The starting design is a 126-residue nanobody, modelled with all three CDR loops and part of its framework against a short-chain dehydrogenase/reductase (SDR) from Pseudomonadota.

Target: MNRTSKKVAVIAGVGEGLGQAIARRFAPDYHVVMFARDLEKLQGYAAQLREAGGEATGMKVDLRVEREIVEALATIEQEIGPIEVAVYNAGAQHRKPLLEISGDAFEKVWRLGAFGAFVFGREAVRHMEPRGKGTILFTGATSSLRGGANFGAFAAAKFATRAVIQSIAREFGPKGIHAATVIIDGAVNMPAIHRLFPDLAKSMPPDGMLSTDEVAETYYQIHRQHRSAWTLEADLRPYSEKF

Starting nanobody: QVQLVESGGGLVQAGDSLRLSCAASGRTYSIFLSAWFRQAPGKEREFVAAIFIDYGSTYYADSVRGRFTISKDNAKNTVNLRMNSLKSEDTAIYYCAASTIDLSWSSNPPDPYNYWGQGTQVTVSS

Backbone model:
Amino acid sequence: MNRTSKKVAVIAGVGEGLGQAIARRFAPDYHVVMFARDLEKLQGYAAQLREAGGEATGMKVDLRVEREIVEALATIEQEIGPIEVAVYNAGAQHRKPLLEISGDAFEKVWRLGAFGAFVFGREAVRHMEPRGKGTILFTGATSSLRGGANFGAFAAAKFATRAVIQSIAREFGPKGIHAATVIIDGAVNMPAIHRLFPDLAKSMPPDGMLSTDEVAETYYQIHRQHRSAWTLEADLRPYSEKF
Amino acid sequence: QVQLVESGGGLVQAGDSLRLSCAASGRTYSIFLSAWFRQAPGKEREFVAAIFIDYGSTYYADSVRGRFTISKDNAKNTVNLRMNSLKSEDTAIYYCAASTIDLSWSSNPPDPYNYWGQGTQVTVSS
Repeated sequence: MNRTSKKVAVIAGVGEGLGQAIARRFAPDYHVVMFARDLEKLQGYAAQLREAGGEATGMKVDLRVEREIVEALATIEQEIGPIEVAVYNAGAQHRKPLLEISGDAFEKVWRLGAFGAFVFGREAVRHMEPRGKGTILFTGATSSLRGGANFGAFAAAKFATRAVIQSIAREFGPKGIHAATVIIDGAVNMPAIHRLFPDLAKSMPPDGMLSTDEVAETYYQIHRQHRSAWTLEADLRPYSEKF
Repeated sequence: QVQLVESGGGLVQAGDSLRLSCAASGRTYSIFLSAWFRQAPGKEREFVAAIFIDYGSTYYADSVRGRFTISKDNAKNTVNLRMNSLKSEDTAIYYCAASTIDLSWSSNPPDPYNYWGQGTQVTVSS
């Protein structure tokens, strides 16, 4: 199959919230490729992007499985186009007292939130580095900055992804690879909030939660930065939140 | 699994302040969202204020914004509602509520606030 040479933005971890907003923001300029386990949902998201005039592909990838990540990124490079943007937006929040966290639960949280991010970042660099160009963004959380009580497993994973981004930035920044963490440090205005908590949603002040579209704009803005002034880490909150 | 107990209700005059407290016990680590609701005689229960436990983000109904403040005390496992400039229309039974529902939940449970206290009466006289 001949490549059309349109550059690719790949987003790992796409659901109805922030991941879909990131995909939507990159779609005007990139062929968007979305990774998740549920291919049927991804095909629906891809159809929505195509209806809006974009190019989009869903790929079923289990982000806990190294081989699937490696093969998916290689397939994109071979069959769709060069990866210019790679976003890791997957993770599962976990909250439990330290003495109740099983080793199995810890490993599962780490596998999706940290190991998958590492493999994704490594392989993105592998493909970008020969071109001397590319942007790698990892979605962080409050637990990327603070190991809160009951968040030992989740925070361990989120700190690990910050460490990986910092390593990539130091080793490959001079080679033209922009690596950054975007820390989502506040409540995100996801569709689930409106379904599950309609009274809360009606009572919000204007812009009282993080807008998924405005957060996605930050990912895009970081990608477009001039190399003389790259962001390493951004921390996003709504204007009205006290911290 | 989680139990909520309100305190601090009472009779006050218009313009006064009052502080309600909601003490949580049991599996309190599982609470991600706490809220206050109220129900006046002959009216439906209405939302007053909420706080996301992890982020500290606070939200208010229009009728109380600027007058009421919700806050948390993690050391005491309490969520407090400070009510200033009370009006007669603030008279109601005030209920503490909590949700342990994961925000990534894709289906509607029967009641997204799955724990409730028994309520505390606030009466504001002129």

Numbering runs sequentially along each chain, without an antibody scheme. The binder's CDR1 backbone hydrogen-bonds to target Arg95, which also forms a salt bridge with Asp54 of CDR2. Binder Phe52 and Tyr59 rest against target Leu200, while CDR1 and CDR3 side chains gather around target Leu196 and Phe197.

Every structure and binding effect here is a computed estimate, and none has been measured. Each round mutates the reference, the best design so far.

Problem: What does N108L in CDR3 do?

Solution: Predicted binding is about the same, so the reference stays. Binder Asn108 only grazes target Arg195 and Leu196. Leucine settles against Leu196, a sensible hydrophobic pairing that brings no clear gain.

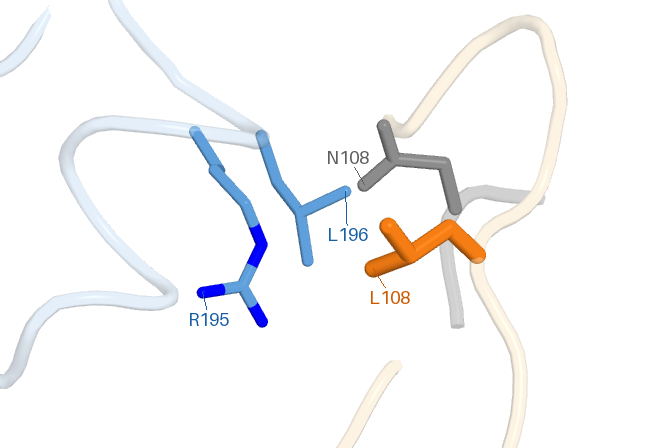
N108L beside target Arg195 and Leu196, with the old side chain gray, the new one orange and target residues blue. Each close-up shows one of several predicted models, with close polar atoms joined by dashes; a bond that most other predictions lack is treated as absent in the text.

Problem: How do Y29K in CDR1 and I101F in CDR3 fare together?

Solution: Predicted affinity hardly moves, and neither is kept. Binder Tyr29 lies against target Lys96, Pro97 and Asn150, its backbone bonded to Arg95. Lysine gives this up and brings a like charge near Lys96, while position 101 has no lasting contact either way. New contacts may compensate: binder Ile53, Asn74 and Asn108 reach target Arg95, Asn150 and Arg195, respectively.

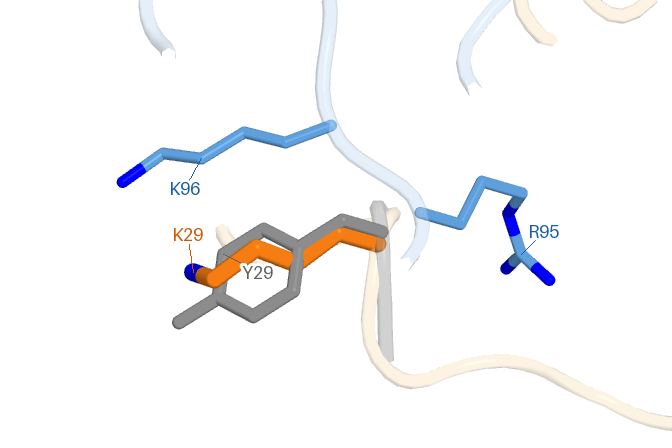
Y29K near target Arg95 and Lys96, with the old binder laid onto the new pose.

Problem: What follows from S99N and S107D, both in CDR3?

Solution: The pair is computed to be unfavorable and is dropped. Binder Ser99 touches target Phe197, and Ser107 brushes Leu196. Larger polar groups may suit this greasy surface poorly, but the variant cannot be placed reliably, and neither mutation is tested alone.

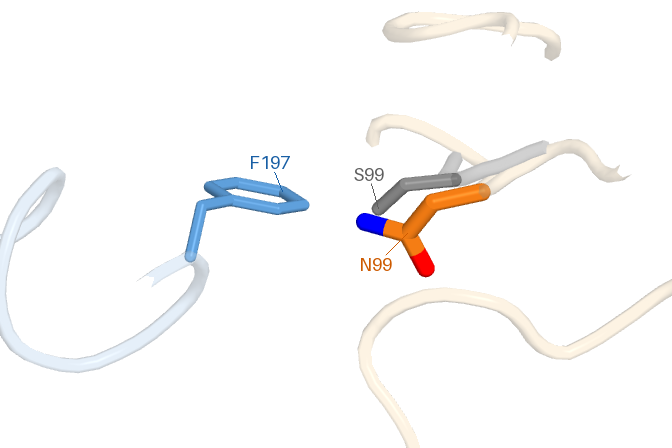
S99N beside target Phe197.

Problem: What happens with Y29H and F32Q in CDR1?

Solution: Predicted binding is essentially unchanged, and the reference stands. Histidine keeps the backbone bond to target Arg95 and the contact with Lys96, while glutamine loses Phe32's contact with target Phe197. Binder Ile53 and Asn108 again pick up target Arg95 and Arg195. Neither original ring appears essential.

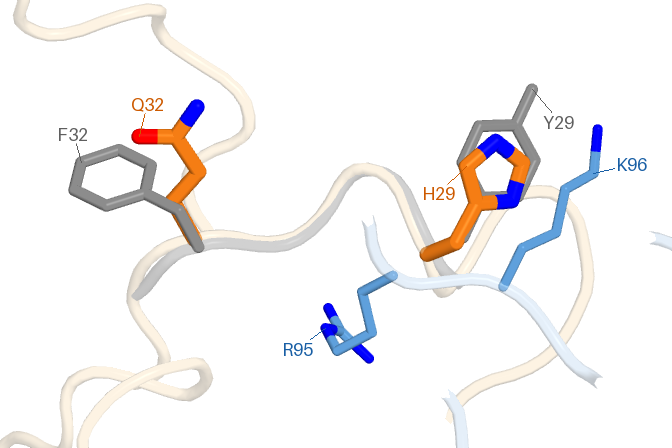
Y29H and F32Q with target Arg95 and Lys96, the old binder laid onto the new pose.

Problem: What is the effect of L33A in CDR1 with F52N in CDR2?

Solution: Predicted affinity decreases sharply, and both are discarded. Binder Leu33 meets target Phe197, and Phe52 meets Ala187, Leu200 and Met209. The variant has no dependable pose, but stripping hydrophobic bulk from both sites is a plausible cause.

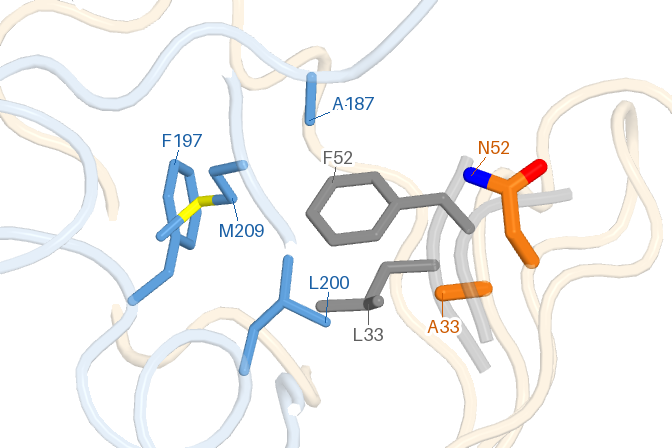
F52N and L33A among target Ala187, Phe197, Leu200 and Met209.

Problem: What about L33Y alone?

Solution: It is predicted to impair binding severely, so leucine stays. No trustworthy pose emerges. The space beside target Phe197 may fit leucine closely, leaving too little room for tyrosine and perhaps being underfilled by alanine.

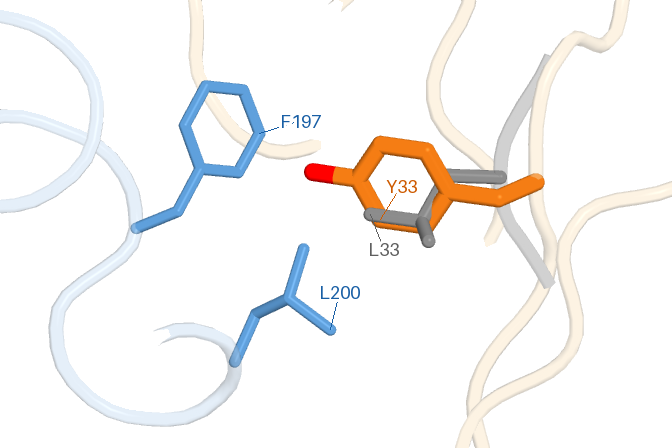
L33Y beside target Phe197 and Leu200.

Problem: How does Y55N in CDR2 compare?

Solution: It is computed to be neutral and is not adopted. Binder Tyr55 lies over target Gly186 and Ala187. Asparagine still touches Gly186 and hydrogen-bonds to its backbone, which may offset the lost ring.

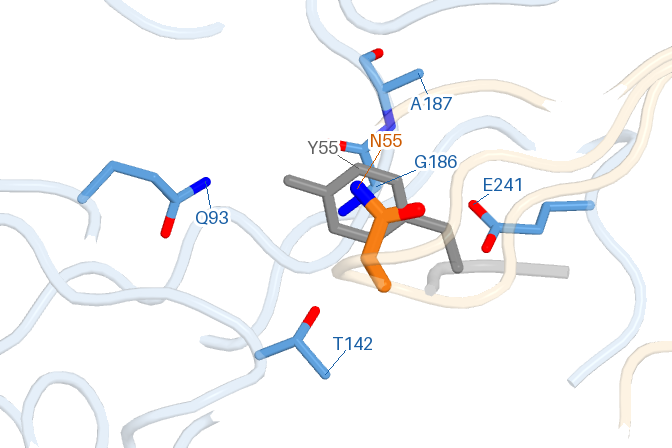
Y55N among target Gln93, Thr142, Gly186, Ala187 and Glu241.

Problem: What do F52V in CDR2 and P112L in CDR3 do together?

Solution: Predicted binding is weaker, and the reference holds. Valine shortens the side chain facing target Leu200, and leucine replaces a rigid proline resting on target Leu196 and Phe197. Lost reach or an altered loop could be responsible, but the pose is too uncertain to say.

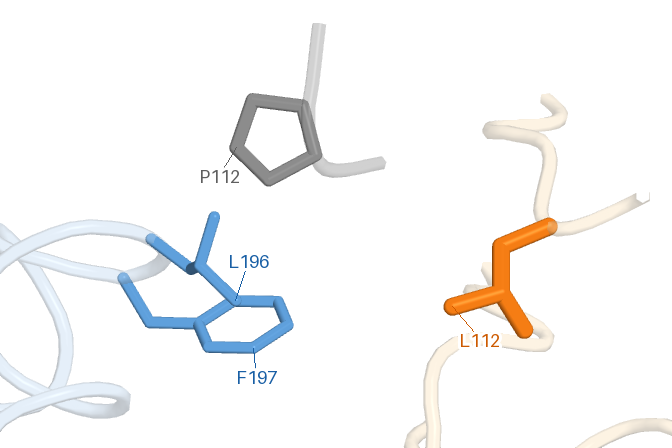
P112L near target Leu196 and Phe197, with the variant laid onto the earlier design's pose.

Problem: What comes of D102N and S106L in CDR3?

Solution: Predicted affinity increases, and this variant becomes the reference. Binder Ser106 only skims target Arg195, whereas leucine reaches far enough to lie against target Glu16. Position 102 makes no lasting contact before or after, but loses a negative charge. Either mutation could account for the gain.

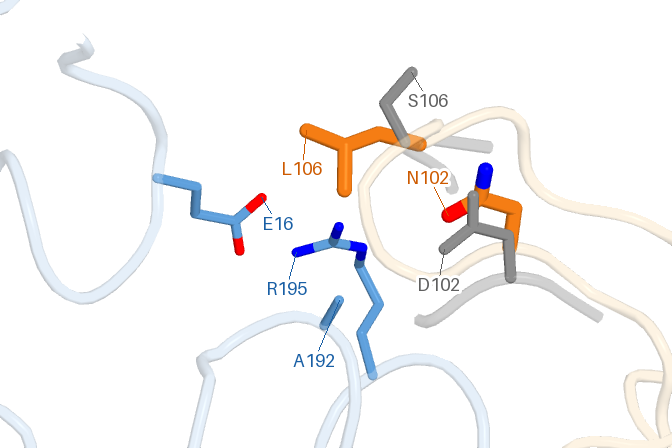
S106L and D102N with target Glu16, Ala192 and Arg195.

Problem: How does the design respond to F32Y in CDR1 with F52D and Y55E in CDR2?

Solution: The trio is computed to be unfavorable and is set aside. In this reference, binder Phe32 only grazes target Arg95 and Phe197, Phe52 touches Ala187 and Leu200, and Tyr55 covers Gly186 and Ala187. With no reliable new pose, one can only infer that aspartate suits a hydrophobic site poorly, or that glutamate is repelled by target Asp185 and Glu241.

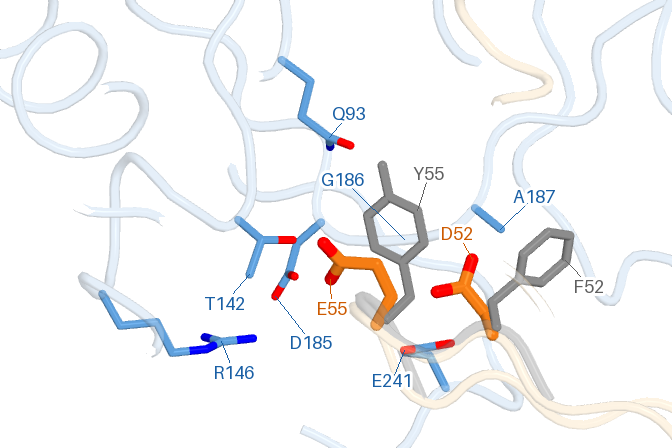
Y55E and F52D with target Gln93, Thr142, Arg146, Asp185, Gly186, Ala187 and Glu241, the variant laid onto the earlier design's pose.

Problem: What does Y55R do by itself?

Solution: It is predicted to improve binding and is carried forward. Arginine keeps tyrosine's contact with target Gly186, forms salt bridges with Asp185 and Glu241, and hydrogen-bonds to Thr142 and the Asp185 backbone. Binder positions 52 and 55 both let go of target Ala187. Charge matching probably explains the gain, consistent with neutral asparagine changing little and the glutamate variant faring worse.

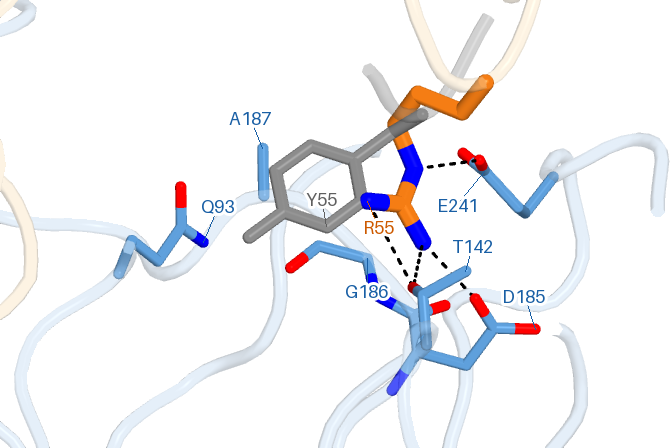
Y55R among target Gln93, Thr142, Asp185, Gly186, Ala187 and Glu241.

Problem: Where does A50I in CDR2 lead?

Solution: Predicted affinity decreases, so alanine stays. Isoleucine turns a glancing touch on target Leu200 into real contact, but binder Leu33 loses Leu200 and Phe52 loses target Met204. The added bulk seems to displace its neighbors.

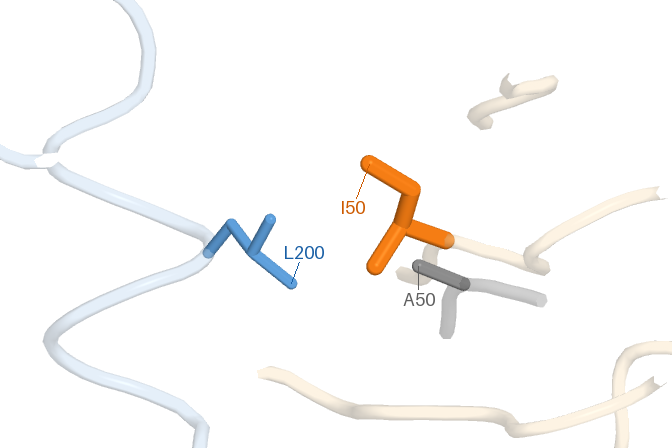
A50I beside target Leu200.

Problem: What results from F52E in CDR2 with S107I in CDR3?

Solution: Predicted binding is much weaker, and neither is kept. Binder Phe52 rests on target Leu200 and Met204, whereas glutamate merely brushes Ala187. Position 107 has no lasting contact in either form. Binder Leu33 loses target Leu200 and Tyr59 loses Pro205, though Phe32 gains Arg95 and Phe151, and Ile101 gains Phe197. A charge beside the hydrophobic patch is the likelier cause, but it is not isolated.

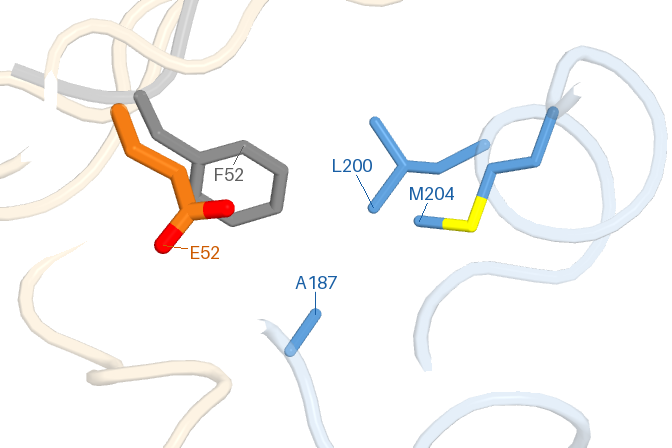
F52E near target Ala187, Leu200 and Met204.

Problem: How does F52L in CDR2 fare with T100S and W105G in CDR3?

Solution: The combination is computed to be favorable and becomes the reference. Leucine gives up Phe52's contacts with target Leu200 and Met204, position 100 stays out of steady contact, and position 105 trades a faint touch on target Gln93 for one on Lys41. Binder Phe32 regains target Phe197, while framework Phe47 and Arg65 lose target Ser203. These contacts do not explain the gain, and no single mutation can be credited.

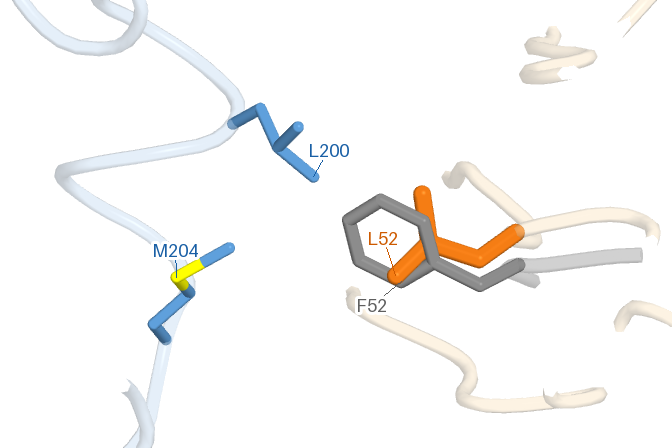
F52L near target Leu200 and Met204.

This is the best design overall, carrying F52L, Y55R, T100S, D102N, W105G and S106L. Its predicted binding is far stronger than the starting design's, with moderate confidence in the modelled interface.

Final nanobody: QVQLVESGGGLVQAGDSLRLSCAASGRTYSIFLSAWFRQAPGKEREFVAAILIDRGSTYYADSVRGRFTISKDNAKNTVNLRMNSLKSEDTAIYYCAASSINLSGLSNPPDPYNYWGQGTQVTVSS

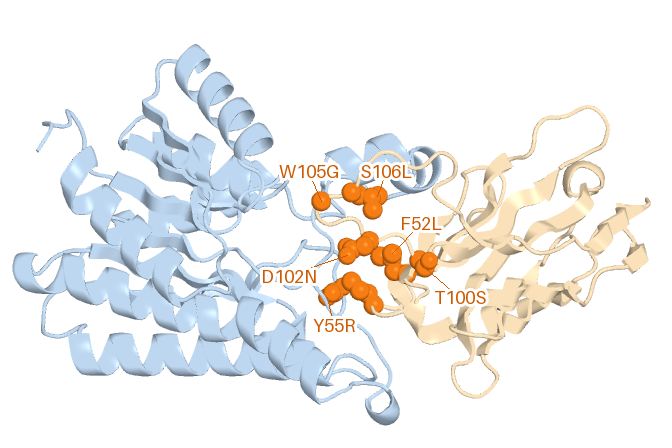
The final complex, with the target pale blue, the binder pale orange and side chains that differ from the start as orange spheres.

The predictions favor a binder that covers the target's hydrophobic helical patch with nonpolar side chains of fitting size. Binder Phe32, Leu33, Pro112 and Tyr113 surround target Phe197, with small Ser99 alongside. Binder Leu106, Pro109 and Pro112 meet target Leu196, and Leu33 and Tyr59 meet Leu200.

Around that patch, they favor matched polar partners, most clearly arginine at binder position 55 for target Asp185 and Glu241. Target Arg95 pairs with binder Asp54 and the CDR1 backbone, where the side chain at 29 appears tolerant of change.

They argue against tyrosine at binder position 33 and added bulk at 50. Less firmly, since these mutations come only in combination, they discourage polar, acidic or short side chains at 52, an acid at 55, and replacing Ser99 or Pro112.